# Nanobody mutations against a YgiT-type zinc finger protein

Target, a YgiT-type zinc finger protein from Saccharibacillus (possibly one domain of it): MLEHCGCGQRYDLDFRLVDYKQHVSIDNVPVLICPKCEHEEVLHWVKRDLTTLLESLPLDGDRYGLDYTDFNELAHIVYTIFTCSEVDTKDAFKAEITETCMIRINALLDLYRCAAGVGDRSWMTEIECSLAQLTEKVVVDGQELRFSPA

Starting nanobody, numbered sequentially along the chain: QVQLQESGGGLVQAGGSLRLSCAASGNISSIYAMGWYRQAPGKERELVASINIINKKNYADSVKGRFTISRDNAKNTVYLQMNSLKPEDTAVYYCAAILRRSGPLYPHHPEYYDYWGQGTQVTVSS

The two are predicted to dock like this:
Amino acid sequence: MLEHCGCGQRYDLDFRLVDYKQHVSIDNVPVLICPKCEHEEVLHWVKRDLTTLLESLPLDGDRYGLDYTDFNELAHIVYTIFTCSEVDTKDAFKAEITETCMIRINALLDLYRCAAGVGDRSWMTEIECSLAQLTEKVVVDGQELRFSPA
Amino acid sequence: QVQLQESGGGLVQAGGSLRLSCAASGNISSIYAMGWYRQAPGKERELVASINIINKKNYADSVKGRFTISRDNAKNTVYLQMNSLKPEDTAVYYCAAILRRSGPLYPHHPEYYDYWGQGTQVTVSS
């Protein structure tokens, strides 16, 4: 339901190269595309995290490139399933994302316990950031991940 | 392939300073992060500091405020400025690099590092 364009069509998922201030190329940004209207927007699940990343980018020196899936847990999962999974329906795709997110959350919680055990606060903070990228989407949407409401 | 070459180690009195350098060569466009680990006799290798391609820096709690990591992109070199050195800082310091690959990475775990330098000895006398 929340996966529909205002025109009524279900969004298609794709990935785009974003040019930030003509200085940084950011590859593999997940976007929703209406197949009828051809309207595109950044997947809402990662939009705030993408904005935060963009604000942190060094703009001094030479131009450079990034892969967004290196900086966002949810974007990485979505990309991996999109490129590697054999699922053939949008509902099966969403279900695999949800399951993979839960598996990753459990792995990150194990790493967090390790970091706490050795008293490494910087490592704990990095893991907390990764967990926030995954758990905020799950908590807000209940038991399933959702695409942007139209 | 990435090659890492450390320099700048040595003997210094407590309270002194040293600057370590790590020059990267080869396929450097594939590097996500570089960092410094250290290993004292009888201890496990531990992260000292790391810096990634967006200049995010991480430090071990034991060195915060005394050590500074920086990068010179023109020279593909990462530096570790070590001030207020203590005898407890005595160790072999290793430069290491993480290559870009799918997914977020945690520079605090040594298994994420794909390449390691040969190490440089830092000795802090009392």
């Amino acid at each position: 339901m929340l996966e529909h364009c205002g025109c009524g069509q279900r969004y298609d998922l794709d990935f785009r190269l974003v040019d930030y201030k003509q200085h940084v190329s950011i590859d593999n940004v997940p976007v929703l595309i209406c197949p009828k209207c051809e309207h595109e927007e950044v997947l809402h699940w990662v939009k705030r995290d993408l904005t935060t990343l963009l604000e942190s980018l060094p703009l001094d020196g030479d131009r450079y490139g990034l892969d967004y899936t290196d900086f966002n847990e949810l974007a990485h999962i979505v990309y991996t399933i999109f490129t590697c999974s054999e699922v053939d329906t949008k509902d099966a795709f969403k279900a695999e994302i949800t399951e993979t997110c839960m598996i990753r959350i459990n792995a990150l919680l194990d790493l967090y316990r390790c970091a706490a055990g050795v008293g490494d606060r910087s490592w704990m903070t990095e893991i907390e950031c990764s967990l926030a990228q995954l758990t905020e989407k799950v908590v807000v949407d209940g038991q399933e991940l959702r695409f942007s409401p139209a | 392939q990435v090659q890492l070459q450390e320099s700048g180690g040595g003997l210094v009195q407590a309270g002194g300073s040293l600057r370590l350098s790590c020059a990267a060569s080869g396929n450097i466009s594939s590097i996500y992060a570089m960092g410094w680990y250290r290993q004292a006799p009888g201890k496990e290798r531990e992260l000292v500091a790391s810096i990634n391609i967006i200049n995010k820096k991480n430090y071990a709690d034991s060195v915060k405020g005394r050590f500074t990591i920086s990068r010179d992109n023109a020279k593909n070199t990462v530096y570790l400025q070590m001030n207020s050195l203590k005898p407890e800082d005595t160790a072999v310091y290793y430069c290491a690099a993480i290559l870009r690959r799918s997914g977020p990475l945690y520079p605090h775990h040594p298994e994420y590092y794909d390449y390691w330098g040969q190490g440089t000895q830092v000795t802090v006398s009392s």

All structures and binding changes here were computed, and none was measured in the lab.

## CDR2 and CDR3 side chains

Trial 1, I54L/H108M, was predicted to bind more weakly than the starting design. In CDR2, I54 had nestled among the target's L57, P58, L66 and F71, while H108 in CDR3 had rested against target D120. The variant could not be placed reliably. Both a reshaped hydrophobic contact and the loss of a polar ring beside an aspartate were plausible costs, but the pair could not be separated.

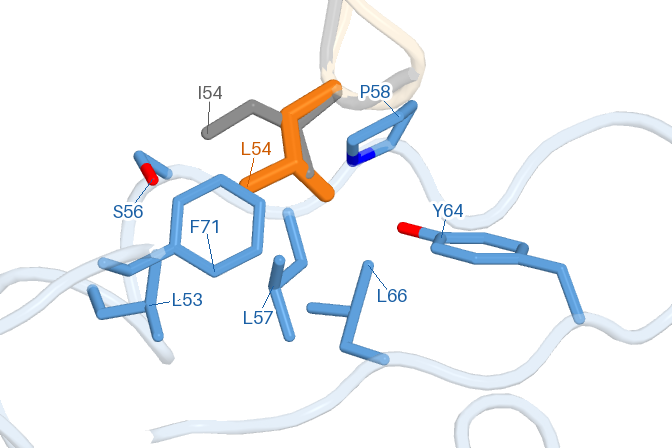
I54L overlaid on the earlier design's pose near target L57, P58, L66 and F71, with the old side chain gray, the new one orange and target residues blue. Only one of the repeated predictions is pictured each time, with dashes for its possible hydrogen bonds; only those that persist from model to model count as bonds in the text.

In trial 2, P104H lowered predicted affinity. This CDR3 proline had only grazed the target's R104, and the histidine variant had no dependable pose. So faint a contact did not explain the result.

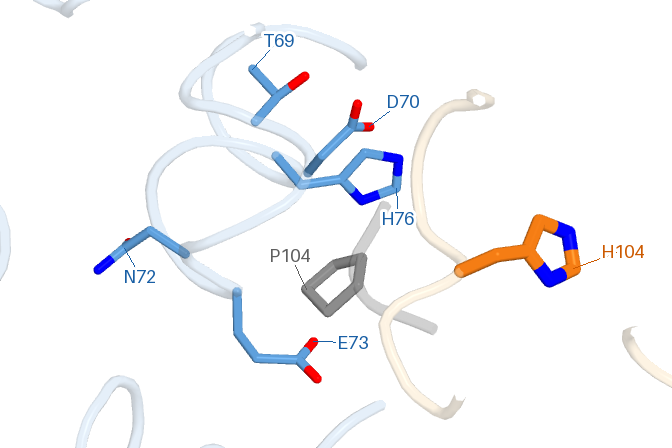
P104H overlaid on the earlier design's pose, near target D70, E73 and H76.

Trial 3 removed a hydroxyl from CDR3 with Y112F, which was predicted to be harmful. Y112 had made no consistent contact with the target, and the variant's placement was uncertain. The hydroxyl may have helped support the loop, though the contacts offered no evidence.

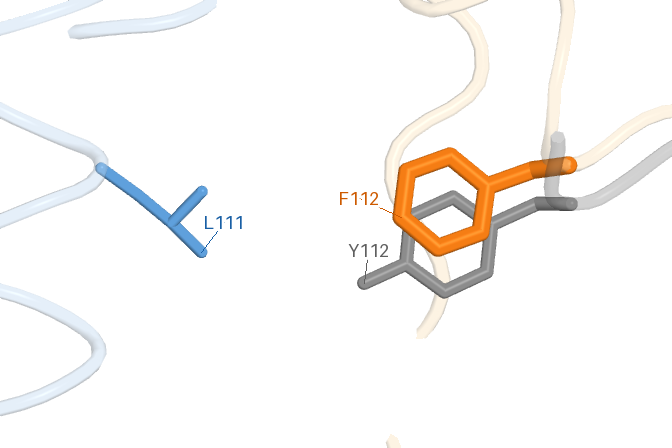
Y112F, shown with target L111.

## CDR1, CDR2 and the target's F71 patch

Y32I/H108G, in trial 4, was predicted to weaken binding. The CDR1 ring of Y32 had lain against target F71, and the binder's H108 against target D120. No trustworthy pose emerged afterward. Isoleucine lacks a flat aromatic face and glycine has no side chain, so either mutation could have cost useful packing.

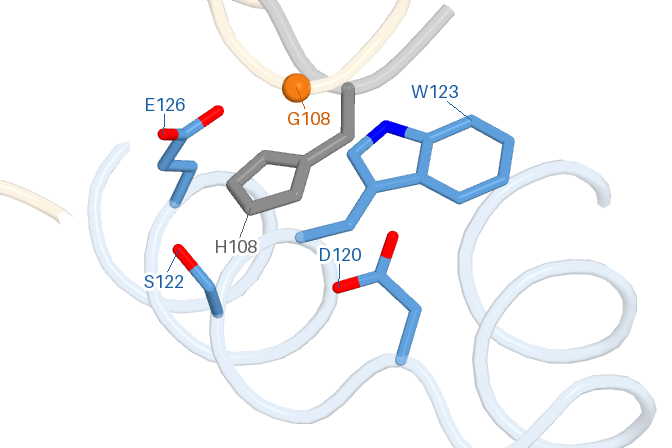
H108G, with target D120, S122, W123 and E126.

Predicted affinity also fell in trial 5, with Y32I/G103T. Besides replacing the ring next to target F71, this put a branched side chain on a CDR3 glycine that had just brushed target H76. The complex was not modelled with confidence. Sharing Y32I with the previous trial made that mutation a suspect, but it was never tested alone.

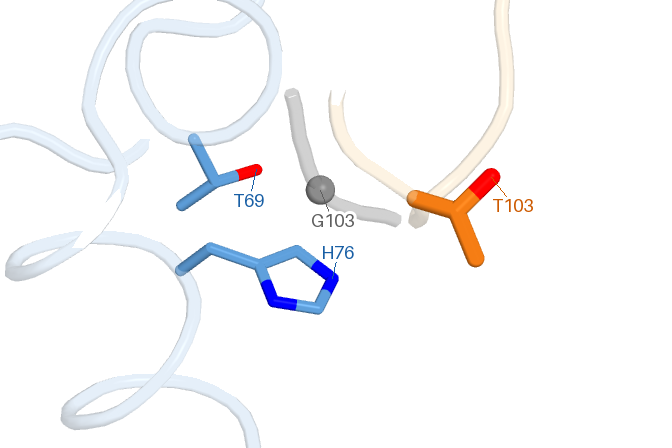
G103T, with target T69 and H76.

Trial 6 made I54V by itself, and the variant was predicted to bind more weakly. Valine keeps isoleucine's branching but is one carbon shorter, so it may have filled the space among target L57, P58, L66 and F71 less well. Without a reliable new pose, this remained an inference. The starting nanobody was still the best design so far.

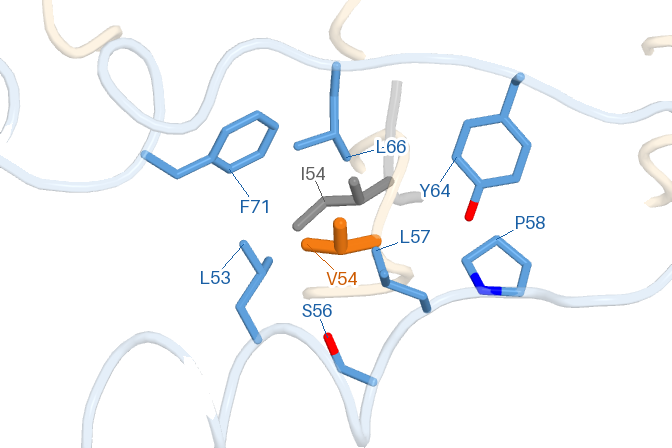
I54V overlaid on the earlier design's pose, among target L57, P58, L66 and F71.

## CDR3 along the target's helices

With Y106P in trial 7, predicted affinity rose sharply. The tyrosine had packed against target W123, and the proline did too. The new contacts appeared earlier in CDR3: the binder's R100 now lay against target D67 and hydrogen-bonded to target T69, while the backbone of R101 hydrogen-bonded to target D70.

Proline restricts the backbone, and its compact ring sits well against tryptophan. It may therefore have preserved the local contact while setting the rest of the loop in a better shape. Y106P was carried forward.

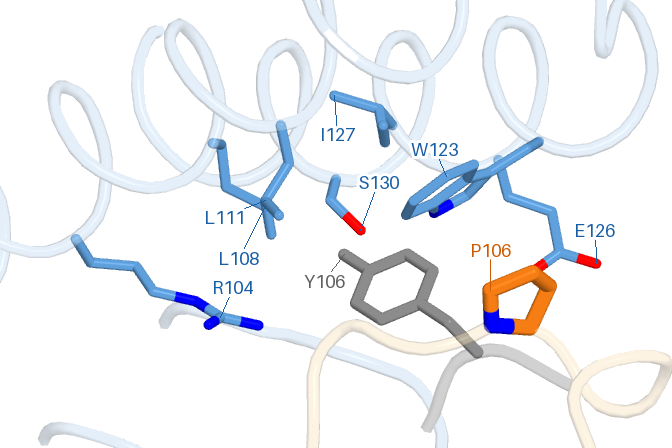
Y106P, with target L111, W123, E126 and I127.

Trial 8 added P104Y, which was predicted to be beneficial. In the Y106P design, the binder's P104 had packed against target L111. The tyrosine made only glancing contact with target R104, L111 and W123, but the backbone of the neighboring G103 gained a hydrogen bond to target R104.

The benefit may have come from the loop's adjustment more than from the ring itself. Histidine had been tried here before Y106P, so the opposite outcomes could reflect either the side chain or the surrounding loop. Y106P/P104Y became the best design so far.

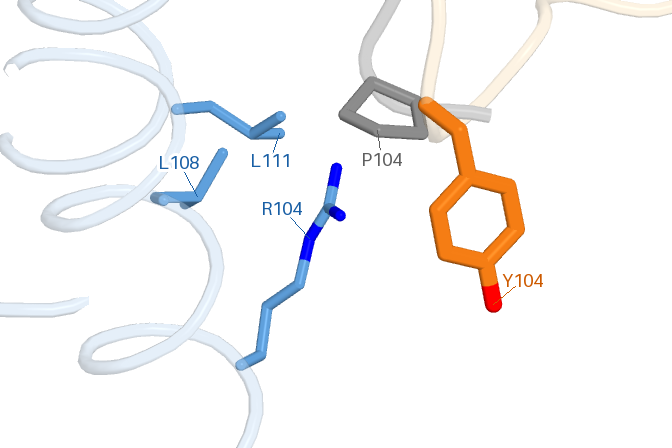
P104Y, with target R104, L108 and L111.

In trial 9, R101N/P107I was predicted to be strongly deleterious. The binder's R101 had packed against target D70 and hydrogen-bonded to it through the backbone. It had also formed a salt bridge with target E73 and a hydrogen bond with target S130, whereas P107 had scarcely reached target E126. The variant had no credible pose. A short, neutral asparagine cannot replace that salt bridge, although removing the proline could also have disturbed the loop.

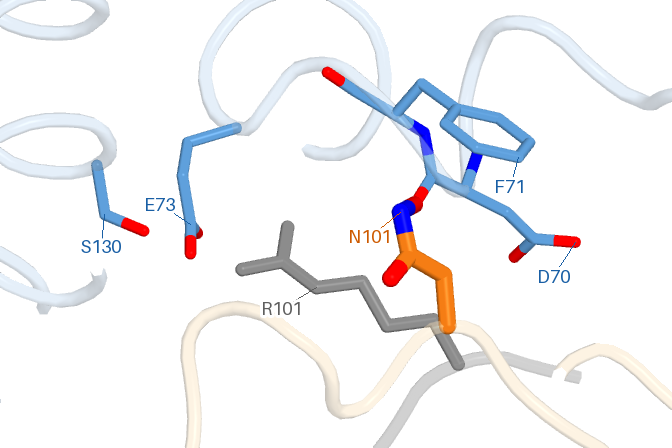
R101N, with target D70, F71, E73 and S130.

P106I, in trial 10, was predicted to weaken binding greatly. The proline's contact with target W123 gave way to an uncertain placement of the nanobody. Isoleucine is hydrophobic too, so that property alone did not seem sufficient. Proline's advantage over both tyrosine and isoleucine suggested that its compact shape or backbone constraint mattered.

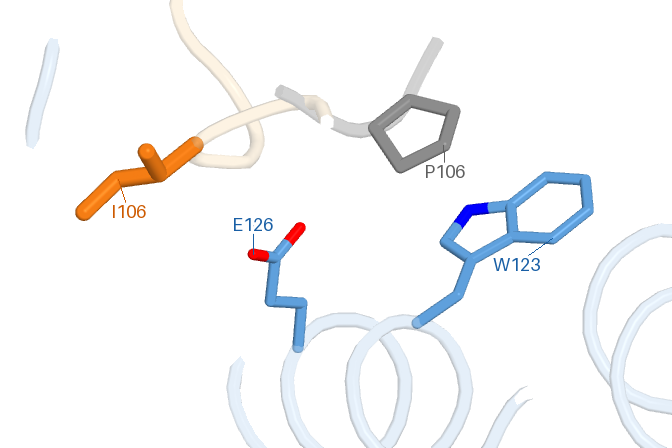
P106I overlaid on the earlier design's pose, beside target W123 and E126.

## CDR1 and CDR2 beside the target's Y64 and F71

Trial 11 combined Y32N/I53L, and predicted affinity fell steeply. The binder's Y32 had covered target D70 and F71, while I53 in CDR2 had leaned on target Y64 and F71. No dependable pose was found for the variant. Asparagine offers much less surface than tyrosine, and leucine branches differently from isoleucine, so packing around F71 may have suffered from either side.

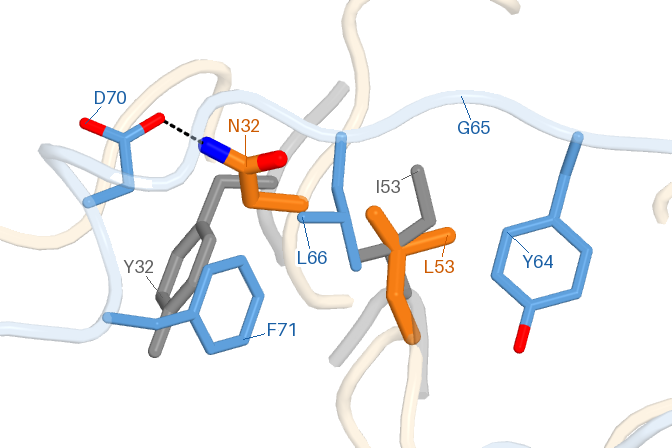
Y32N/I53L, with target Y64, L66, D70 and F71.

The single mutation Y32R, in trial 12, was predicted to bind far more weakly. Arginine formed a salt bridge with target D70, but the tyrosine's packing on D70 and F71 disappeared and the nanobody shifted.

In the new position, the backbone of binder Y59 hydrogen-bonded to target S122, and binder H109 met target W123. The binder's framework residue D72 also moved away from the like-charged target D62. However, binder A74 lost its contact with D62, and R100 lost its hydrogen bond to target T69. The new charge pair apparently did not make up for the aromatic packing and the earlier pose.

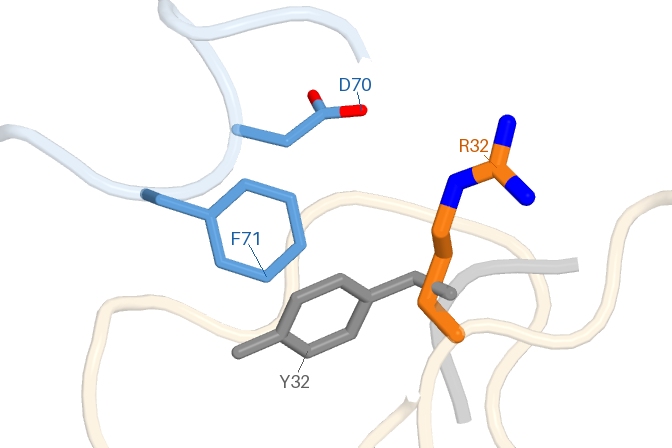
Y32R, with target D70 and F71.

Trial 13, S30D/I53L, was predicted to be very harmful. S30 in CDR1 had only skimmed target G65, while I53 had sat against target Y64 and F71. The variant's position was unresolved. I53L had again accompanied a large predicted loss, but the added negative charge, close to a target surface with several acidic residues, could also have contributed.

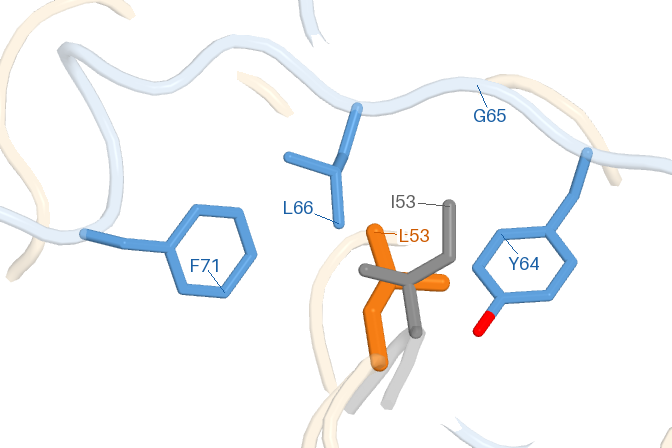
I53L, with target Y64, G65, L66 and F71.

## Binder position 100 and the target's D67 and D70

Predicted affinity dropped sharply with N52R/R100P in trial 14. N52 in CDR2 had made only faint contact with target F71. R100 in CDR3 had packed against and formed salt bridges with target D67 and D70, as well as hydrogen-bonding to target T69. No convincing pose remained. Proline cannot donate hydrogen bonds and may have bent the loop, while the larger arginine at 52 may have crowded the F71 patch.

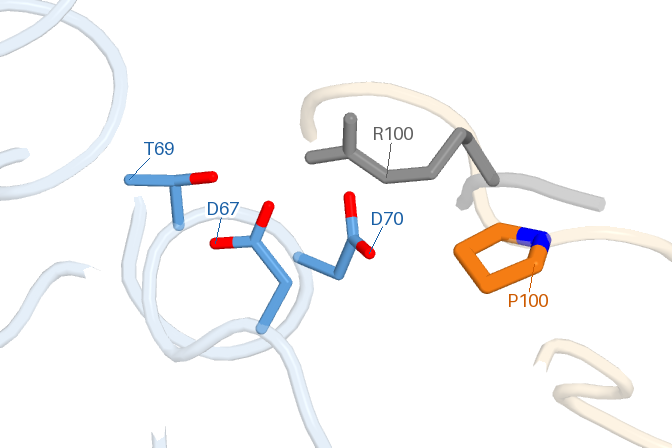
R100P, with target D67, T69 and D70.

Trial 15 paired I54Y/R100Q, and this variant was predicted to bind much more weakly. The binder's I54 had fitted against target L57, P58 and F71, and R100 had engaged target D67, T69 and D70. The new complex could not be modelled reliably. Tyrosine may have been too bulky for a spot where valine had also lowered predicted affinity. Glutamine removed the charge at 100, but its share of the outcome was unknown.

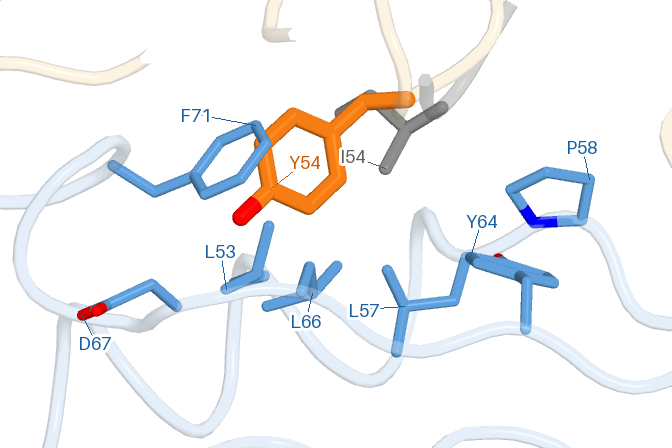
I54Y overlaid on the earlier design's pose, among target L57, P58, L66 and F71.

In trial 16, R100N/G103Q was predicted to strengthen binding. The binder's N100 gave up the arginine's salt bridges and its bond to target T69, but still packed against target D70 and hydrogen-bonded to it. Q103 kept the glycine's backbone hydrogen bond to target R104, added a side-chain hydrogen bond to it, and packed against both R104 and target H76.

A positive charge at 100 was thus dispensable in this combination. Glutamine's reach and polar tip seemed to suit the target's arginine, but neither mutation was isolated, so the gain belonged to the pair. Both were kept.

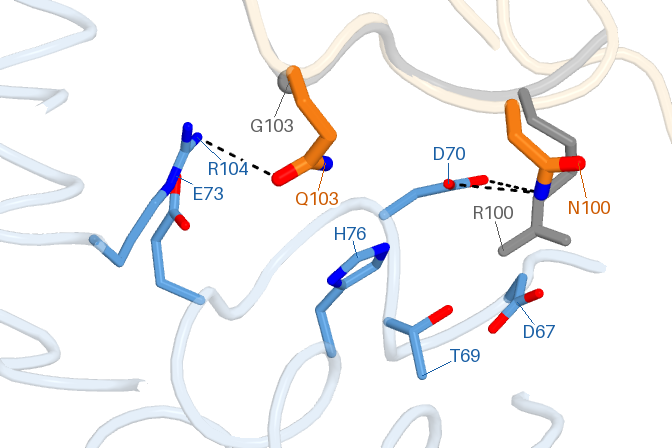
R100N/G103Q, with target D67, T69, D70, H76 and R104.

## The assembled interface

The best design overall carried R100N/G103Q/P104Y/Y106P, all in CDR3. It had a confidently modelled interface and was predicted to bind far more tightly than the starting nanobody.

Final sequence: QVQLQESGGGLVQAGGSLRLSCAASGNISSIYAMGWYRQAPGKERELVASINIINKKNYADSVKGRFTISRDNAKNTVYLQMNSLKPEDTAVYYCAAILNRSQYLPPHHPEYYDYWGQGTQVTVSS

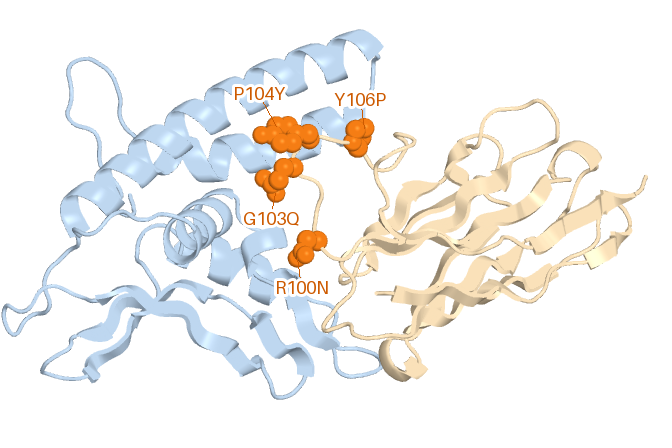
The whole final complex, with the target pale blue, the binder pale orange and the side chains that differ from the start as orange spheres.

The predictions favored keeping a closely fitted hydrophobic cluster around target F71: an aromatic ring at binder 32, and isoleucines at 53 and 54 that also reached target Y64 and P58, respectively. Every variant that altered this cluster had lower predicted affinity, though only Y32R and I54V were tested alone.

In CDR3, they favored polar side chains matched to the target's helices: a hydrogen-bonding residue at 100 for target D70, arginine at 101 for target E73, and glutamine at 103 for target H76 and R104. Histidine at binder 108 supplied a hydrogen bond to target D120. These preferences rested on contacts and paired mutations. The clearest single preference was proline at binder 106 against target W123, with tyrosine at 104 predicted to help once that proline was present.

The predictions argued against trading the ring at binder 32 for a charge, shortening I54, or replacing P106 with a larger hydrophobic residue. They also cautioned against treating a position as free because it made little contact, since even removing the hydroxyl from the binder's Y112 was predicted to weaken binding.